# Shaping a nanobody against a Marinicauda response regulator

The target is a response regulator from Marinicauda.

Target sequence: MPRSRPTVLVVEDDAIIALDMKSMLEQCGCVVMGPASSIERALTLLESETPDAGVLDINLREERIWPVARALHERGTPFVLASGYSRVEVDPAFQSAPLLSKPVLISDIRRGLARIGILKDGG

Starting nanobody, numbered sequentially along the chain: EVQLVESGGGLVQPGGSLRLSCVGSGRIGPTINSGWYRQAPGQEPEFLARITGGGSTKYADSVKGRFTISRDLAKSTVYLQMDYLKPEDTAVYYCNAAPVATWEAAWGQGTQVTVSS

Here is the predicted structure of the unmutated complex.
């Protein structure tokens, strides 16, 4: 029987942070989709495959993550948001999504994914 | 806080059918998604089916064509119709749901399904 490994889309425009995110997610037993450095690339990836969750940086250069967040939400794919800013505007539709402060630790990722039902809390 | 209770499990012969129910209590409200998982002893949990708040569905390949997820919004209930059951389907079946208001997934306690001749 195949083992269920969550596929997680990572959207992050900083290459160093994206690699760190990928490494942490792999340590949690996830398969990483992307990382995608832009909204356009993330949406293109979603055309061919739907992940089980997202880890989404709110700020991507001059843009906000919300088109990707909406695309995931329409598919019933939950997500965790990340931000490096102490004050950040979160789209009202996603105010309840977990919001992680950068720098993101592996423990933050575990808790965020467990909260949204992607990783089963082992106890 | 959201509470989920699964029911409808039991003993069934190969080829038979069961319908599992997952009832939410309290102020569950609209959900981002609801889903079904199963776990056999000594194995990792296996995803089976998911239904979004908008009604879109996704199935694991192992059950596609045999299992159907649905919901009754008025009753705050999610169903898993299981047809053509095989001994390999023997497991504890769990439901989960992620409310829009909290984004905090709730899990049921599980219901046993045993497929045996």
């Amino acid at each position: 029987m195949p083992r269920s490994r969550p596929t997680v889309l990572v959207v992050e425009d900083d290459a160093i942070i994206a690699l760190d995110m990928k490494s942490m997610l792999e340590q949690c037993g996830c398969v990483v989709m992307g990382p995608a450095s832009s909204i356009e690339r993330a949406l293109t990836l979603l055309e061919s495959e739907t992940p089980d969750a997202g880890v989404l940086d709110i700020n991507l250069r001059e843009e906000r993550i919300w088109p990707v967040a909406r695309a995931l939400h329409e598919r019933g794919t939950p997500f965790v948001l990340a931000s490096g800013y102490s004050r950040v505007e979160v789209d009202p539709a996603f105010q309840s999504a977990p919001l992680l402060s950068k720098p993101v630790l592996i423990s933050d990722i575990r808790r965020g994914l467990a909260r949204i039902g992607i990783l089963k809390d082992g106890g | 806080e959201v509470q989920l209770v699964e029911s409808g499990g039991g003993l069934v012969q190969p080829g038979g059918s069961l319908r599992l129910s997952c009832v939410g209590s309290g102020r569950i409200g609209p959900t981002i998604n609801s889903g079904w998982y199963r776990q056999a002893p000594g194995q990792e949990p296996e995803f089976l089916a998911r239904i979004t708040g908008g009604g879109s569905t996704k199935y694991a390949d192992s059950v596609k064509g045999r299992f159907t997820i649905s919901r009754d919004l008025a009753k705050s209930t999610v169903y898993l119709q299981m047809d053509y059951l095989k001994p390999e389907d023997t497991a504890v079946y769990y439901c989960n749901a992620a409310p829009v208001a909290t984004w905090e997934a709730a899990w049921g306690q599980g219901t046993q399904v045993t497929v045996s001749s």

All structures and binding effects described here are computed, not measured.

## The CDR3 loop

Candidate 1 pairs W103E with E104Q. The binder's Trp103 rests against target Pro78, Phe79, Phe94, Ser96 and Ala97, and its Glu104 against target Arg115. Is affinity likely to rise or fall?

Prediction: It falls sharply. No reliable binding pose emerges. Trading a broad aromatic ring for a charge on a largely nonpolar patch is the likely cost, though the two swaps cannot be separated.

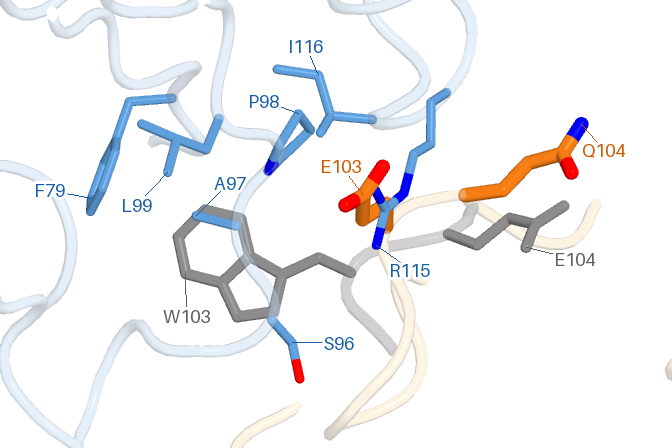
W103E and E104Q are laid onto the earlier pose near target Phe79, Pro98 and Arg115, with old side chains gray, new ones orange and target residues blue. In every panel, a dashed line is a polar contact in that particular model; only those that persist from model to model count as bonds in the text.

Candidate 2 is T102V. The binder's Thr102 makes a backbone hydrogen bond to target Arg115. Would you agree that valine makes a better binder?

Prediction: Disagree; it binds far worse. The complex becomes uncertain. Valine is similar in size, so threonine's hydroxyl may support the loop's shape; the backbone contact alone does not explain the loss.

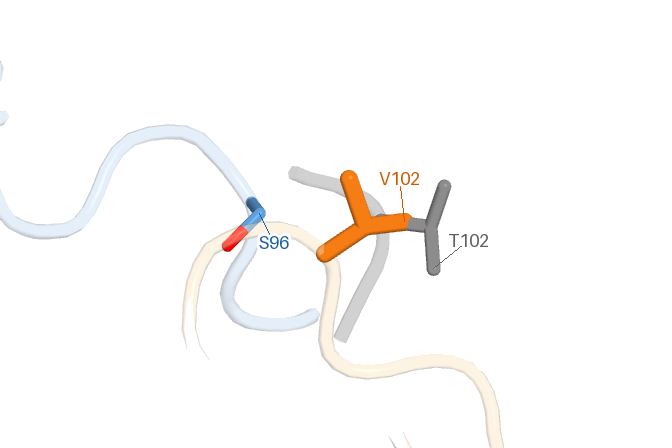
T102V is shown beside target Ser96.

## CDR2 and CDR3

Candidate 3 combines T52G and V100E. The binder's Thr52, in CDR2, lies against target Arg75 and Gly76, while its Val100, in CDR3, only grazes target Ser96. Does the pair improve or worsen binding?

Prediction: It improves binding greatly, and both swaps enter the baseline, the best design so far. Gly52 skims target Gly76, while Glu100 leans on target His73 and hydrogen-bonds to it. Binder Ile32 now meets target Pro78, and binder Gln43 and Ser56 hydrogen-bond to target Arg3 and the Arg75 backbone, respectively. A new polar anchor and a closer CDR2 fit may both contribute.

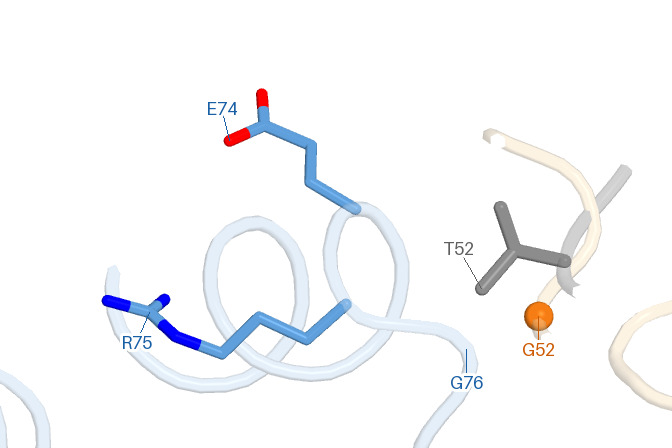
T52G is shown with target Glu74, Arg75 and Gly76.

Candidate 4 introduces G52M, where the binder's glycine only brushes target Gly76. What happens to binding?

Prediction: Binding decreases steeply. The nanobody has no dependable placement, suggesting that this spot lacks room for a long side chain.

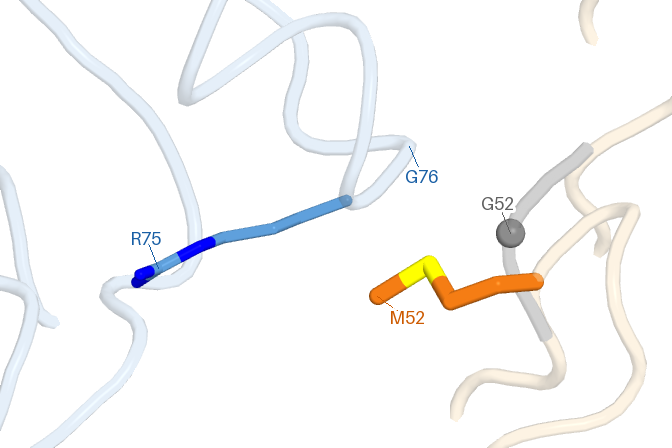
G52M is shown with target Arg75 and Gly76.

Candidate 5, E100P, replaces the binder glutamate that hydrogen-bonds to target His73. What is the likely effect?

Prediction: A large loss in binding. No convincing pose remains. Proline cannot supply that side-chain bond, and its ring may also distort CDR3.

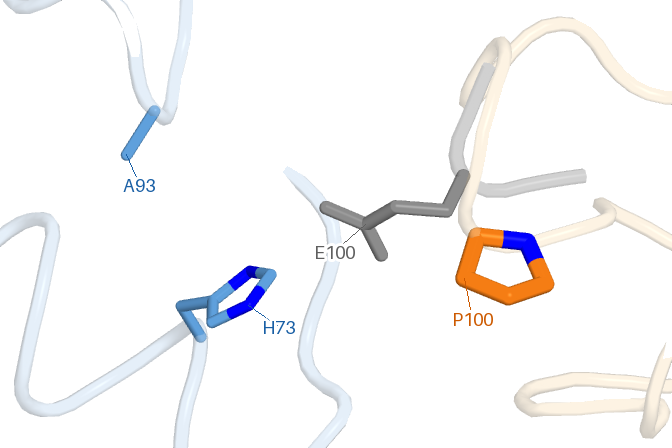
E100P is shown with target His73 and Ala93.

Candidate 6 is W103S, at the binder tryptophan spanning target Pro78, Phe79, Phe94, Ser96 and Ala97. Is it an improvement or a liability?

Prediction: A severe liability. The binding geometry is left unresolved. This swap isolates Trp103, and suggests that a small polar side chain cannot replace its broad packing surface.

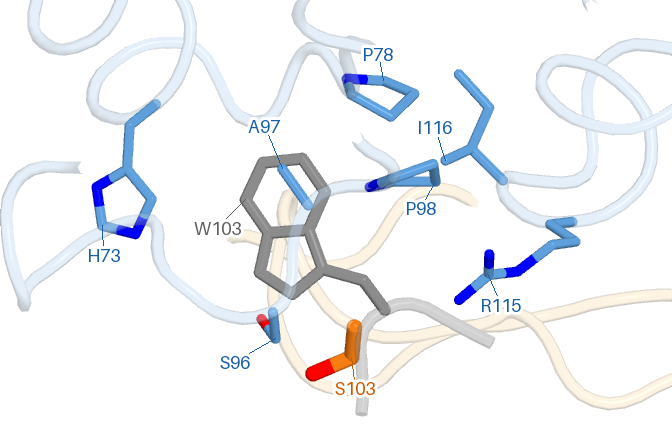
W103S is shown with target Pro78, Ser96, Ala97 and Pro98.

## Around target His73 and Pro78

Candidate 7 makes the CDR1 swap N33F. The binder's Asn33 hydrogen-bonds to the backbone of target Gly76. Is this variant likely to gain or lose affinity?

Prediction: It gains affinity, and N33F joins the baseline. Phe33 settles against target Pro78. Binder Arg50 gains a hydrogen bond to target Thr77, while binder Lys58 loses its packing with target Asp52. Aromatic rings sit well against proline, which plausibly outweighs the asparagine's bond.

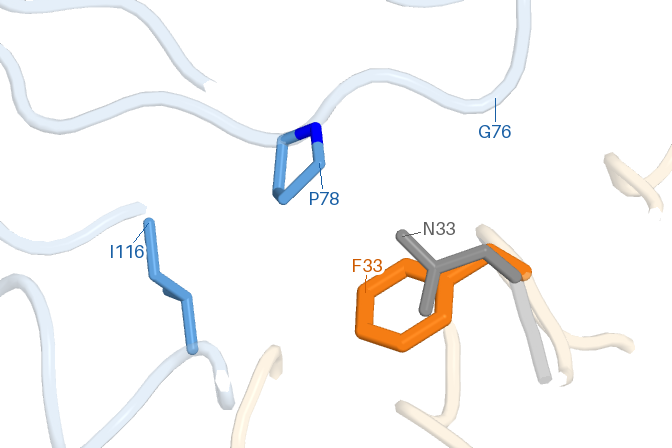
N33F is shown with target Gly76, Pro78 and Ile116.

Candidate 8, E100T, shortens the binder side chain that touches and hydrogen-bonds to target His73. The claim is that it beats the baseline: agree or disagree?

Prediction: Disagree; it binds much worse. Thr100 makes only glancing contact with target Ser96, and binder Arg50 loses hydrogen bonds to target Thr77 and the Gly76 backbone. Polarity alone seems insufficient without glutamate's reach or charge.

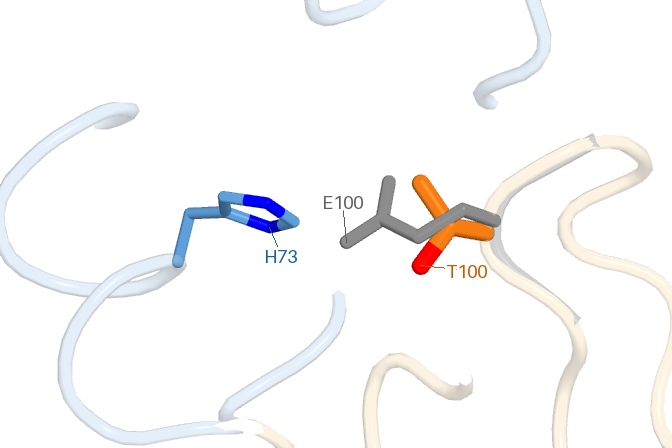
E100T is shown beside target His73.

Candidate 9 is A98L, at a binder CDR3 alanine with no lasting target contact. Can you tell whether it helps or harms binding?

Prediction: It helps, and A98L is carried into the baseline. Leu98 reaches target Pro78 and Ile116, probably filling a nonpolar gap. Binder Phe33 adds contact with target Gly117, and binder Trp103 gains a backbone hydrogen bond to target Arg115. Binder Arg50 loses the same bonds as in candidate 8, so they appear dispensable.

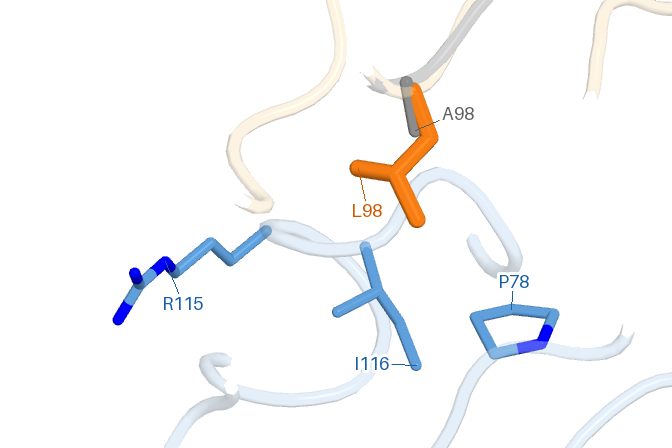
A98L is shown with target Pro78, Arg115 and Ile116.

## CDR1 and CDR3

Candidate 10 brings in T31V and F33Y. The binder's Thr31 has no persistent partner on the target, while its Phe33 lies against target Pro78 and Gly117. What happens to binding?

Prediction: Binding stays about level, and neither swap is kept. Val31 also makes no stable contact. Tyr33 retains target Pro78 and hydrogen-bonds to the target's Ile116 backbone. The shared ring probably does the useful work, with no evident net benefit from the added bond.

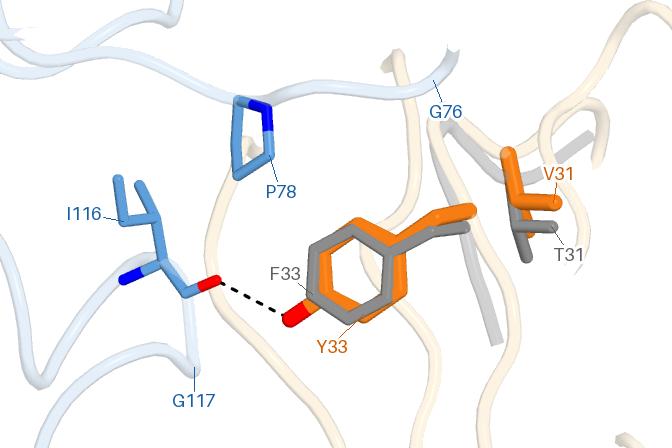
F33Y and T31V are shown with target Gly76, Pro78, Ile116 and Gly117.

Candidate 11 is I32S. The binder's Ile32 presses against target Gly76. What effect is likely?

Prediction: A large loss in binding. Ser32 scarcely reaches target His73 and Gly76. Hydrogen bonds vanish between binder Glu100 and target His73, and between the binder's Phe47 backbone and target Ser4. Isoleucine's nonpolar bulk may help position other parts of the interface.

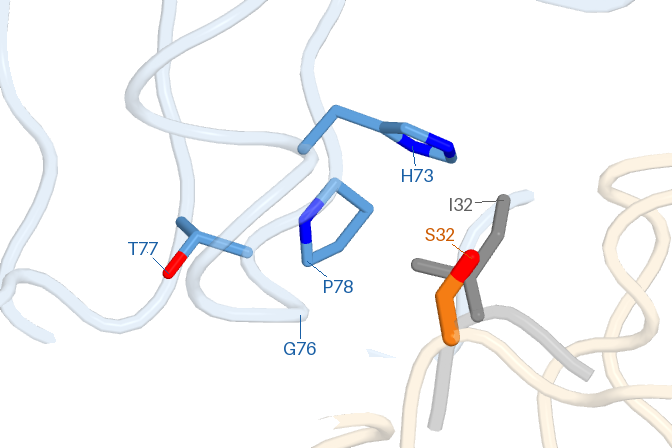
I32S is shown with target His73, Gly76, Thr77 and Pro78.

Candidate 12 couples I32A with T102L. Binder Ile32 touches target Gly76, and binder Thr102 has a backbone bond to target Arg115. Does the pair improve binding, or is it a liability?

Prediction: It is a major liability. Ala32 and Leu102 merely brush target Gly76 and Ser96, respectively. Binder Glu100 leaves target His73, and binder Ser56 loses its bond to target Arg75. New contacts from binder Tyr37 to the target's Ile118 backbone and binder Arg50 to target Asp52 do not compensate. Either swap could be responsible, since both positions are sensitive individually.

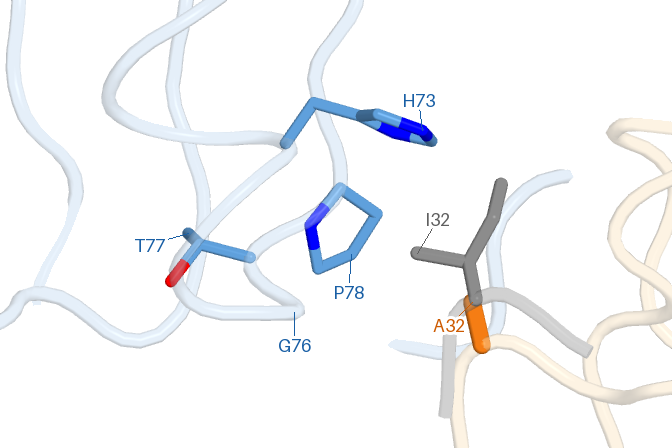
I32A is shown with target His73, Gly76, Thr77 and Pro78.

Candidate 13 is A101Y. The binder's Ala101 hydrogen-bonds through its backbone to target Ser96. Is affinity likely to go up or down?

Prediction: Likely neither; affinity holds, and the baseline keeps alanine. Tyr101 preserves the backbone bond, and its ring apparently finds nothing to pack against.

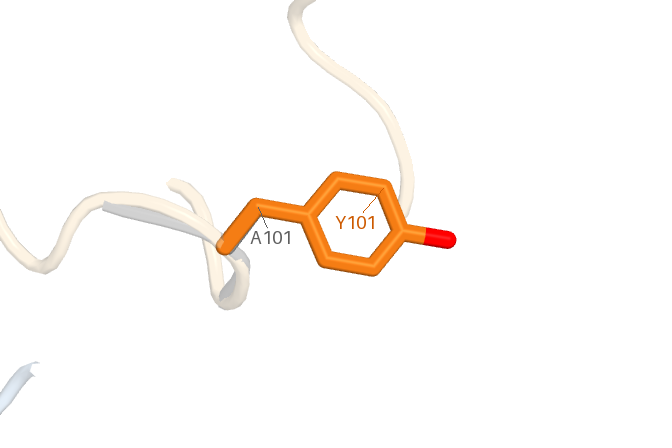
A101Y is shown with no target residue near enough to draw.

Candidate 14 joins F33R and W103L. Binder Phe33 contacts target Pro78 and Gly117. Binder Trp103 now covers target Pro78, Phe79, Ser96, Ala97 and Pro98, with a backbone bond to Arg115. Would you agree that this variant outdoes the baseline?

Prediction: Disagree; binding is far weaker. No trustworthy arrangement of the complex results. Removing both aromatic rings around target Pro78 probably undermines the central packing, although each swap's share is unknown.

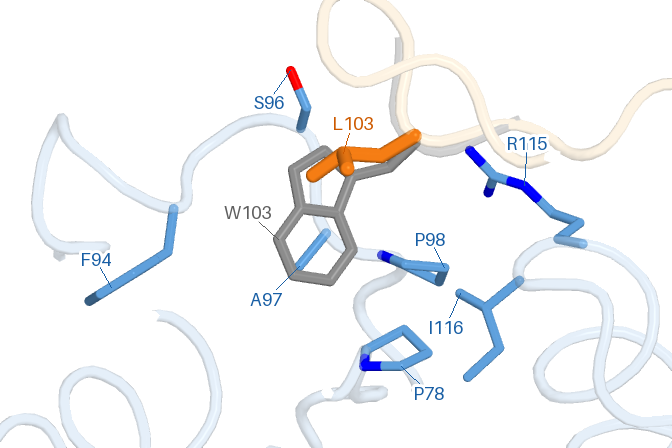
W103L is shown with target Pro78, Phe94, Ala97 and Pro98.

## CDR1 and CDR2

Candidate 15, F33W, enlarges the binder ring lying against target Pro78 and Gly117. Does it improve or worsen binding?

Prediction: It worsens binding. Trp33 keeps both partners, but the binder's framework loses contacts: Tyr37 with the target's Gly117 backbone, Phe47 with target Ser4, and Tyr94 with target Lys120. The larger ring may nudge the framework away.

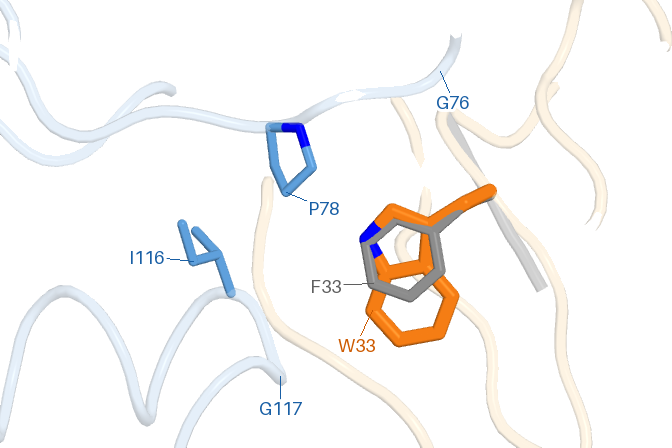
F33W is shown with target Gly76, Pro78, Ile116 and Gly117.

Candidate 16 introduces F33I and G52P. Binder Phe33 sits against target Pro78 and Gly117, while binder Gly52 lightly touches target Gly76. What becomes of binding?

Prediction: Binding decreases. Ile33 only grazes target Gly76, while Pro52 fits against it. Binder Ile32, Phe47 and Arg50 gain packing with target Pro78, Ser4 and Asp52, respectively, but binder Ser56 loses its bond to target Arg75. The missing ring, a reshaped CDR2 or both could be responsible.

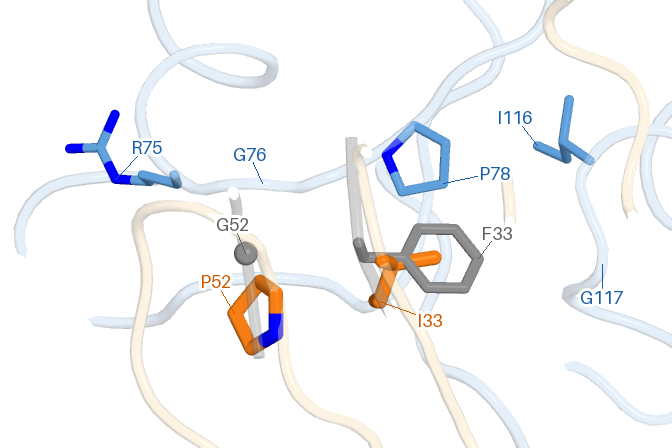
F33I and G52P are shown with target Arg75, Gly76, Pro78 and Gly117.

## The whole interface

The best design overall is candidate 9, carrying N33F, T52G, A98L and V100E. It is predicted to bind far better than the start, with a confidently modelled interface.

Final sequence: EVQLVESGGGLVQPGGSLRLSCVGSGRIGPTIFSGWYRQAPGQEPEFLARIGGGGSTKYADSVKGRFTISRDLAKSTVYLQMDYLKPEDTAVYYCNALPEATWEAAWGQGTQVTVSS

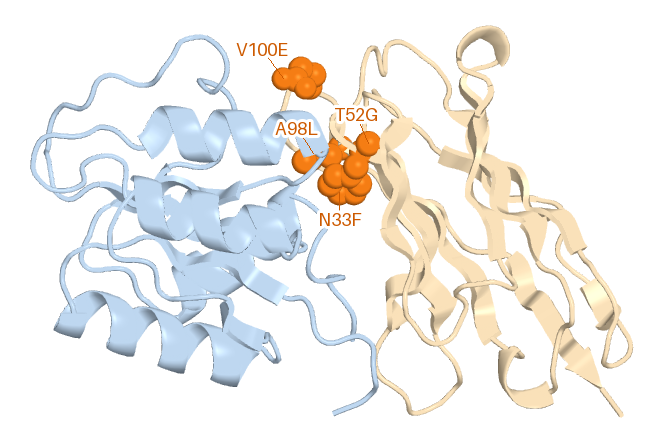
The final complex has the target in pale blue and the binder in pale orange, with side chains that differ from the start as orange spheres.

The predictions favor a nonpolar cluster around target Pro78, built from the binder's broad Trp103 ring, Leu98 and a single aromatic ring at position 33, either phenylalanine or apparently tyrosine. Nearby, they favor bulky Ile32 against target Gly76, Glu100 reaching target His73, threonine at binder position 102 and probably glycine at 52.

Around this core, the modelled binder holds target Asp52 through salt bridges from Arg50 and Lys58, and target Ser96 and Arg115 through CDR3 backbone bonds. Its framework meets target Ser4, Gly117 and Lys120. Binder positions 31 and 101 appear to tolerate the swaps tried, without benefit.

On the binder, the predictions argue against shrinking Trp103 or Ile32, replacing Glu100 with threonine or proline, exchanging Thr102 for valine, or adding too much bulk, as with methionine at 52 or tryptophan at 33.